User: The target is a bacterial arsenate reductase: MKMVIFYEKPGCATNTRQKALLRSAGCMILERNLLDHGMNRDELYSYLHDLSVSQWFNPNAPAITQGLIDPHAFSTSQALDALMREPILIRRPLMLIAGQKMCGFDQLKIEALLGQRLDARIDESCSSTSDHCA

The starting minibinder is: DQAAVRREQERLAIRGYAISERLTPAEEARLKEVLQRIAKTEPPDPELVAELDRLLREFEAAQ

Where do they meet?

Reply: Two binder helices lie across target strands bearing the hydrophobic Met3, Ile5, Met28, Leu30 and Leu96. Around these sit the target's Met1, polar Tyr7 and Tyr47, and charged Glu31, Arg32, Glu43 and Lys101. Every structure and outcome here reflects a computer model's view of the interface, not an experiment.

User: In the binder's first helix, Glu10 touches target Ile5 and Leu96, hydrogen-bonds to Tyr7 and Tyr47, and salt-bridges Lys101. In the second, Glu28 hydrogen-bonds to target Met1's backbone. How does binding shift with isoleucine in place of Glu10 and phenylalanine in place of Glu28?

Reply: Predicted binding shifts sharply downward, and the mutant has no reliable placement. Neither side chain can hydrogen-bond, which may matter, but their effects can't be separated.

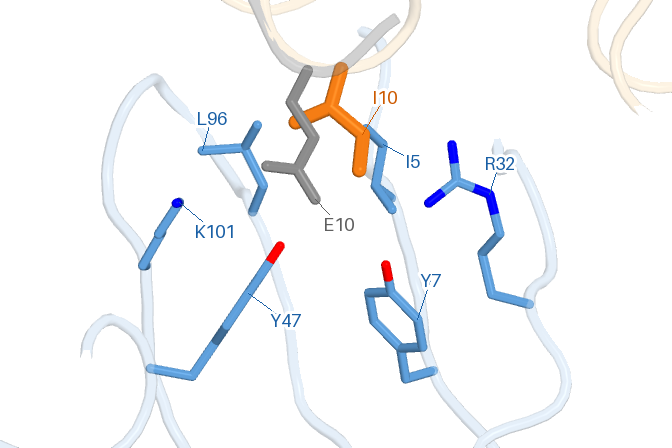
Isoleucine in place of Glu10, overlaid on the earlier pose near target Tyr7, Tyr47 and Lys101, with the old side chain gray, the new orange and target residues blue. These views use one predicted model apiece and draw its polar contacts as dashes; the text counts only contacts that most of the models share.

User: True or false: aspartate in place of Glu28, that partner of Met1's backbone, would cost some binding.

Reply: False; it gains predicted binding and becomes the running best. The shorter Asp28 only grazes target Met1, so the contacts don't explain the gain.

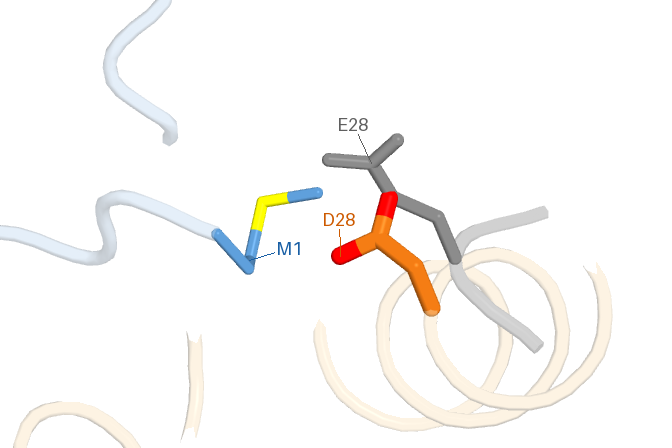
Aspartate in place of Glu28, beside target Met1.

User: Binder Gln9 hydrogen-bonds to target Arg32, and Ile38 brushes target Leu30. What's the verdict on glutamate in place of Gln9 with leucine in place of Ile38?

Reply: Favourable: predicted binding improves, and both swaps stay. Glu9 salt-bridges target Arg32 and rests against Ile5 and Leu30, while Leu38 settles onto Leu30. Charge pairing, closer packing or both could be responsible.

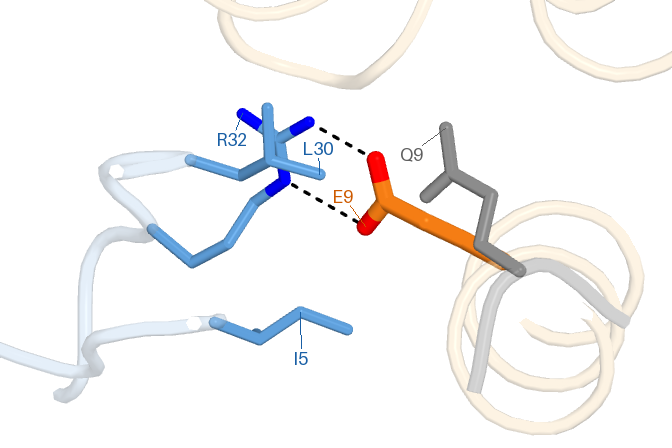
Glutamate in place of Gln9, with target Ile5, Leu30 and Arg32.

User: Binder Ser20 hardly reaches target Met1. Does binding shift with glutamine in place of Ser20?

Reply: It doesn't shift appreciably in the prediction, so the running best stands. Gln20 only skims target Met1 and Lys2.

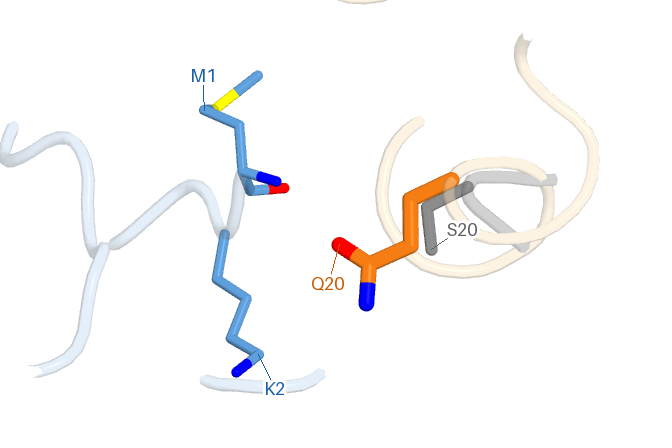
Glutamine in place of Ser20, near target Met1 and Lys2.

User: Binder Arg6 hydrogen-bonds to target His37's backbone but lies near the like-charged target Arg32. True or false: methionine in place of Arg6 would cost binding.

Reply: True, much predicted binding is lost. Met6 leans on target Arg32 without the backbone bond, and binder Glu10 loses its bond to Tyr7. That polar network apparently outweighs any repulsion relieved.

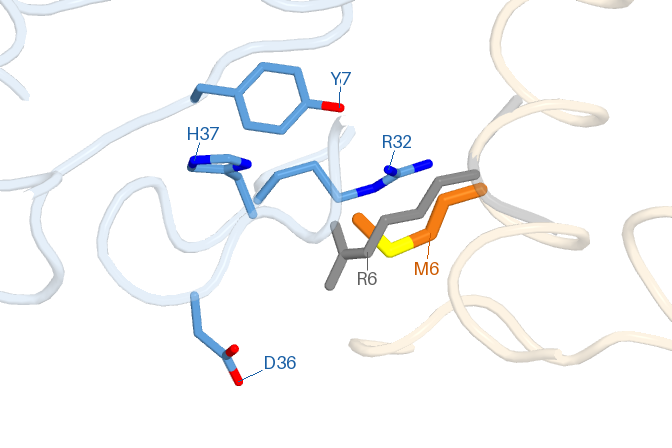
Methionine in place of Arg6, with target Tyr7, Arg32 and His37.

User: Binder Gln2 has no lasting target contact. What's the verdict on methionine in place of both Gln2 and Arg6?

Reply: Unfavourable, with far weaker predicted binding. Met2 finds no steady partner, Met6 lies against target Tyr7, and Glu10 again loses its Tyr7 bond. Removing Arg6 is probably explanation enough.

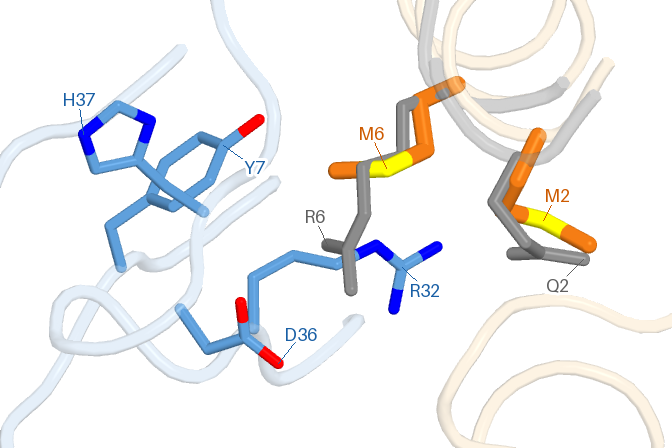
Methionine in place of Gln2 and Arg6, with target Tyr7, Arg32 and His37.

User: Binder Ala3 grazes target Gly38. Glu42, in the binder's loop, salt-bridges target Arg32 and hydrogen-bonds to Asn33's backbone. How does binding shift with tyrosine in place of Ala3 and threonine in place of Glu42?

Reply: Steeply downward, by prediction. Thr42 keeps only faint contacts, and Tyr3 presses on target Glu43, which loses its salt bridge to binder Arg7 and pairs with Arg6. Either the crowding or the lost loop bonds could hurt.

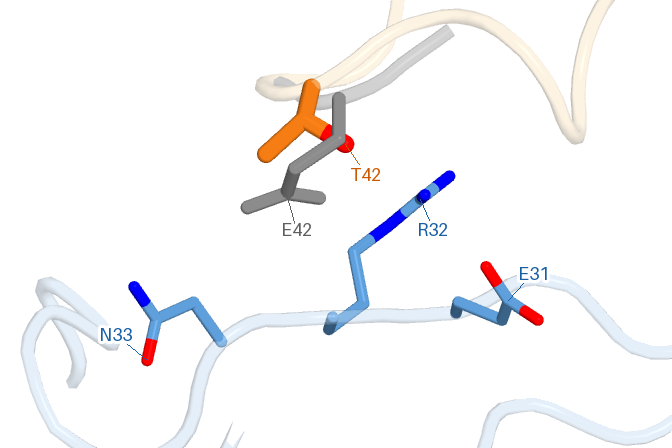
Threonine in place of Glu42, with target Glu31, Arg32 and Asn33.

User: True or false: methionine in place of Arg6, the His37 partner, plus glutamine in place of the barely engaged Ser20, would cost binding.

Reply: True, the predicted loss is large. Met6 sits on target Tyr7, Gln20 skims Met1 and Lys2, and Glu10's Tyr7 bond disappears. Glutamine alone is neutral, which points to Met6.

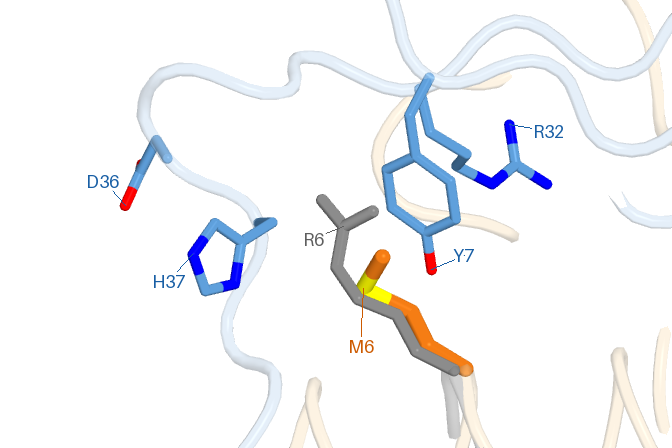
Methionine in place of Arg6, near target Tyr7, Arg32 and His37.

User: Binder Lys32 lies against target Met1 and Met28, and Glu42 pairs with target Arg32. What's the verdict on arginine in place of both Lys32 and Glu42?

Reply: Favourable: modelled binding improves, making this the running best. Binder Arg32 stays against Met1, Arg42 salt-bridges target Glu31, and Arg6 gains contact with target Met39 and a bridge to Glu43. The new charge pairs may help, though neither swap is isolated.

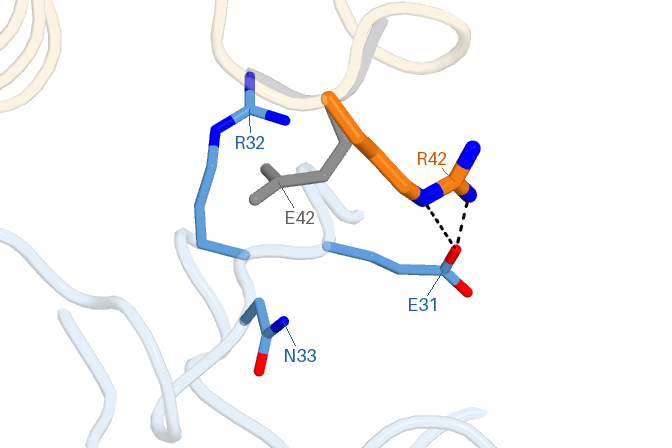
Arginine in place of Glu42, with target Glu31, Arg32 and Asn33.

User: Binder Glu10 bonds to target Tyr7, Tyr47 and Lys101, and Arg42 to Glu31. How does binding shift with aspartate in place of Glu10 and proline in place of Arg42?

Reply: The prediction shifts far downward. Asp10 keeps only contact with target Leu96, Pro42 scarcely meets Glu31, and Arg7 loses Glu43. Aspartate seems too short to reach glutamate's partners, but proline also removes a salt bridge.

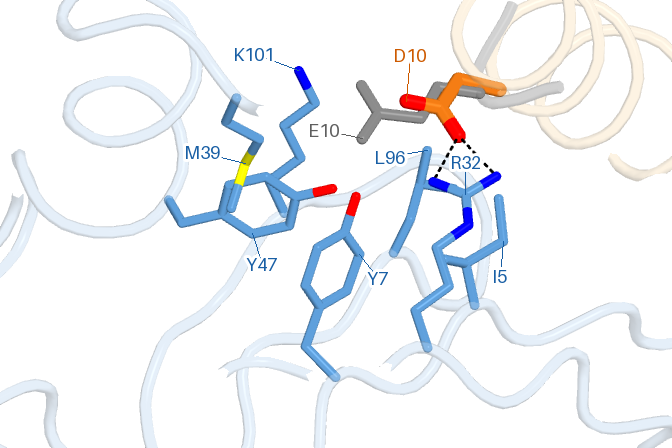
Aspartate in place of Glu10, with target Tyr7, Tyr47, Leu96 and Lys101.

User: Binder Gly16 has no steady contact, and Ser20 just brushes target Met1. True or false: valine in place of Gly16 with glutamine in place of Ser20 would cost binding.

Reply: False; predicted binding rises, and both join the running best. Val16 covers target Met3, and Gln20 now hydrogen-bonds to Met1's backbone. Since glutamine alone is neutral in an earlier design, valine's hydrophobic contact is a plausible contributor, perhaps in concert with it.

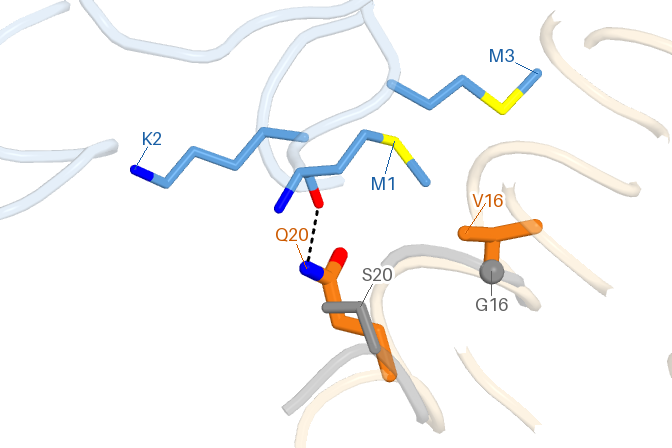
Valine in place of Gly16 and glutamine in place of Ser20, with target Met1, Lys2 and Met3.

User: Binder Arg32 touches target Met1, and Ala39 touches target Leu30. What's the verdict on phenylalanine in place of Arg32 with lysine in place of Ala39?

Reply: Unfavourable, with weaker predicted binding. Both keep those contacts and add target Met28, but binder Glu9 and Ala13 come off Ile5. Bulk on the second helix may unsettle the first.

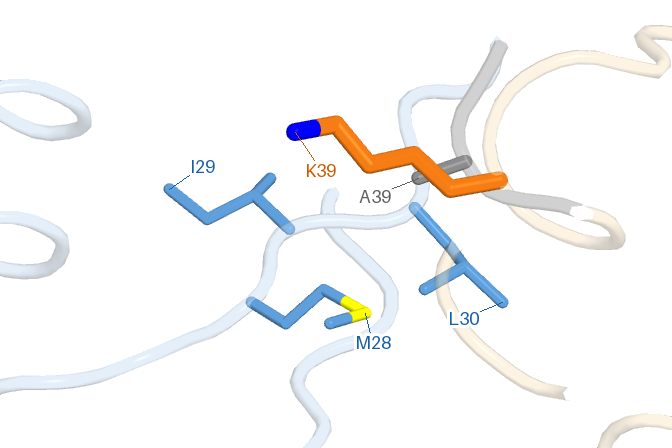
Lysine in place of Ala39, with target Met28, Ile29 and Leu30.

User: Binder Arg7 salt-bridges target Glu43. Does binding shift with tyrosine in place of Arg7?

Reply: It shifts strongly downward in the model. Tyr7 of the binder hardly contacts Glu43, and an uncharged ring presumably can't replace the charge pair.

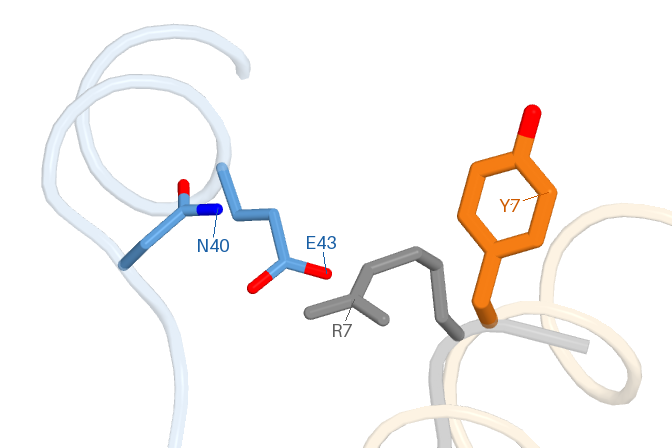
Tyrosine in place of Arg7, near target Asn40 and Glu43.

User: True or false: methionine in place of Glu10, with its bonds to target Tyr7, Tyr47 and Lys101, plus lysine in place of Arg42, Glu31's partner, would cost binding.

Reply: True, predicted binding is lost. Lys42 preserves the Glu31 bridge, while Met10 nestles against target Ile5 and Leu96 without polar bonds, and Arg6 loses His37. Position 10 is the likelier cause, though it isn't isolated.

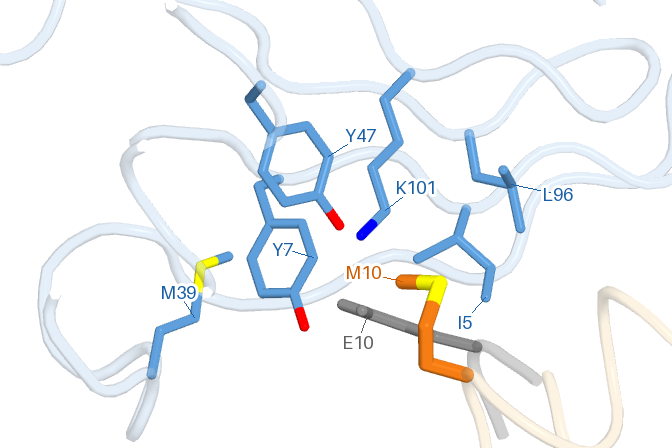
Methionine in place of Glu10, with target Ile5, Tyr7, Tyr47, Leu96 and Lys101.

User: What's the verdict on valine in place of Arg42, which bridges to target Glu31?

Reply: Unfavourable: computed binding weakens. Val42 only grazes target Glu31 and Arg32, suggesting the salt bridge contributes.

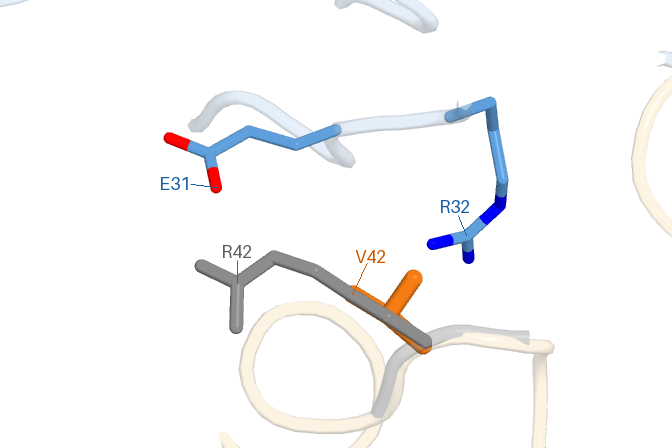
Valine in place of Arg42, with target Glu31 and Arg32.

User: Binder Leu38 rests on target Leu30, and Arg42 pairs with Glu31. How does binding shift with asparagine in place of Leu38 and tyrosine in place of Arg42?

Reply: Far downward, as predicted. Polar Asn38 hardly meets Leu30, while Tyr42 lies along target Arg32, Asn33 and Asp36, bonding to Asp36's backbone. Those contacts apparently can't make up for the lost packing and bridge.

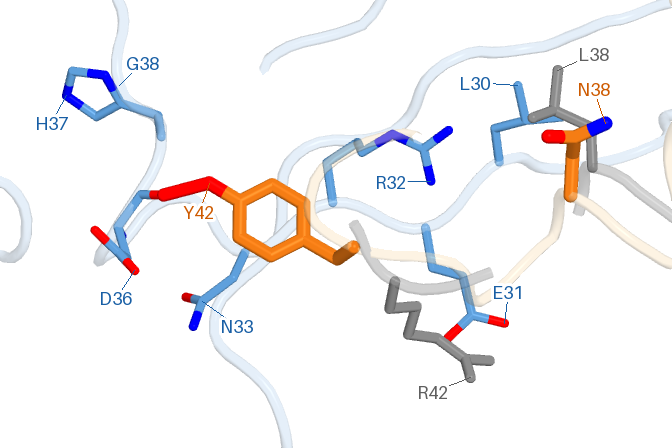
Asparagine in place of Leu38 and tyrosine in place of Arg42, with target Leu30, Glu31, Arg32, Asn33 and Asp36.

User: Binder Tyr17 covers target Ala98 and Gly99, and the loop's Pro44 touches target Arg32. True or false: phenylalanine in place of Tyr17 with valine in place of Pro44 would cost binding.

Reply: True, predicted binding falls heavily. Phe17 keeps tyrosine's contacts, but Val44 disengages and binder Thr41 loses its backbone bond to target Arg32. A loosened loop could explain it, though the missing hydroxyl may also matter.

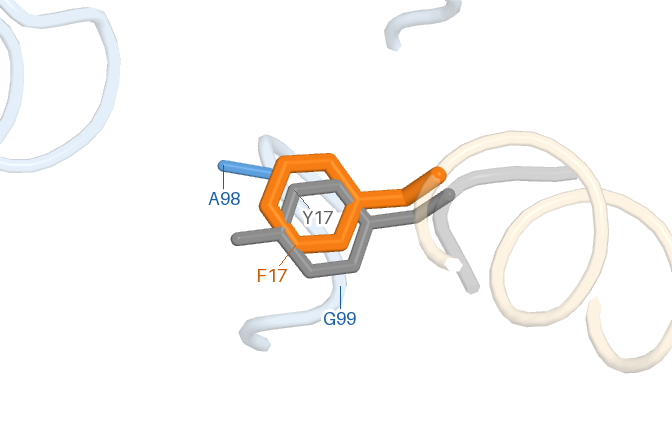
Phenylalanine in place of Tyr17, with target Ala98 and Gly99.

User: Binder Leu35 touches target Met1, Met3 and Met28, and Pro44 touches target Arg32. What's the verdict on valine in place of Leu35 with serine in place of Pro44?

Reply: Neutral. Predicted binding is about unchanged, and the running best stays. Val35 reaches the same methionines and Ser44 hydrogen-bonds to target Arg32, so both roles seem covered.

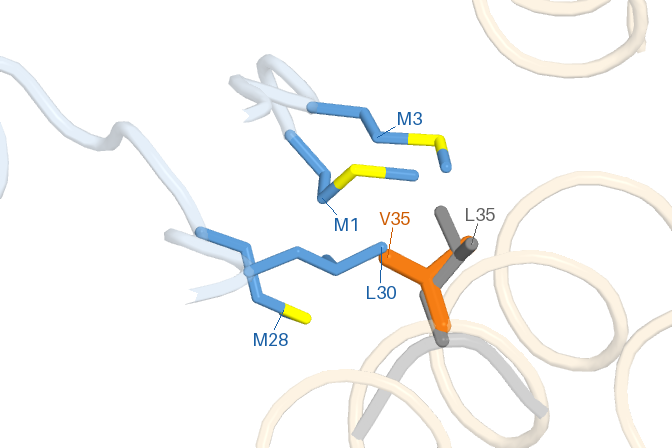
Valine in place of Leu35, with target Met1, Met3, Met28 and Leu30.

User: Binder Glu10 bonds to target Tyr7, Tyr47 and Lys101, and Tyr17 covers Ala98 and Gly99. How does binding shift with tyrosine in place of Glu10 and leucine in place of Tyr17?

Reply: Predicted binding drops sharply. Tyr10 leans on target Leu96 and Lys101 without glutamate's bonds, Leu17 reaches only Ala98, and Arg7 loses its Glu43 bridge. Either swap could be responsible.

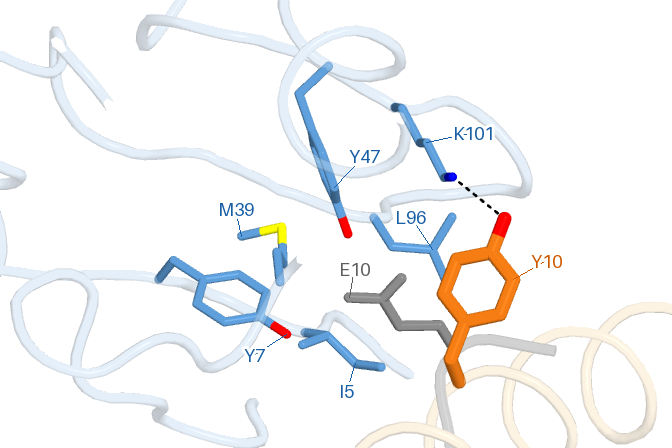
Tyrosine in place of Glu10, with target Tyr7, Tyr47, Leu96 and Lys101.

User: Which design comes out best overall?

Reply: The one carrying Glu9, Val16, Gln20, Asp28, Arg32, Leu38 and Arg42. Its interface is confidently modelled, and its predicted binding is far better than the start's: DQAAVRREEERLAIRVYAIQERLTPAEDARLREVLQRLAKTRPPDPELVAELDRLLREFEAAQ

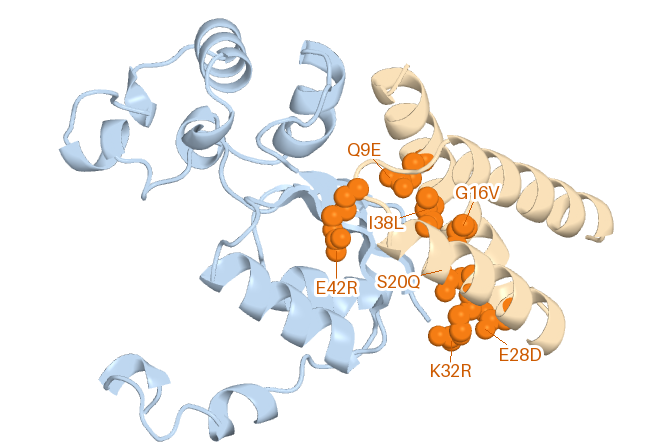
The final complex, with the target pale blue, the binder pale orange and side chains that differ from the start as orange spheres.

User: What does this target want from a binder?

Reply: The predictions favor long, charged side chains on the first helix: Arg6 reaching target His37's backbone and Glu43, Arg7 pairing with Glu43, Glu9 with target Arg32, and Glu10 with Tyr7, Tyr47 and Lys101. In the loop, they favor Arg42 facing target Glu31, and proline or serine at 44 beside target Arg32.

Over the target's Met3, Ile5, Met28, Leu30 and Leu96, they favor small to medium hydrophobic residues: binder Ala13, Ile14, Val16, Leu38, Ala39, and leucine or valine at 35. Tyr17 covers target Ala98 and Gly99, and Gln20 bonds to Met1's backbone.

The clearest things to avoid are methionine at 6, tyrosine at 7 and valine at 42, each predicted to weaken binding alone. Replacing Glu10 or Tyr17, making 38 polar, or adding bulk at 3 or 39 also fares poorly, though only in combination with other swaps.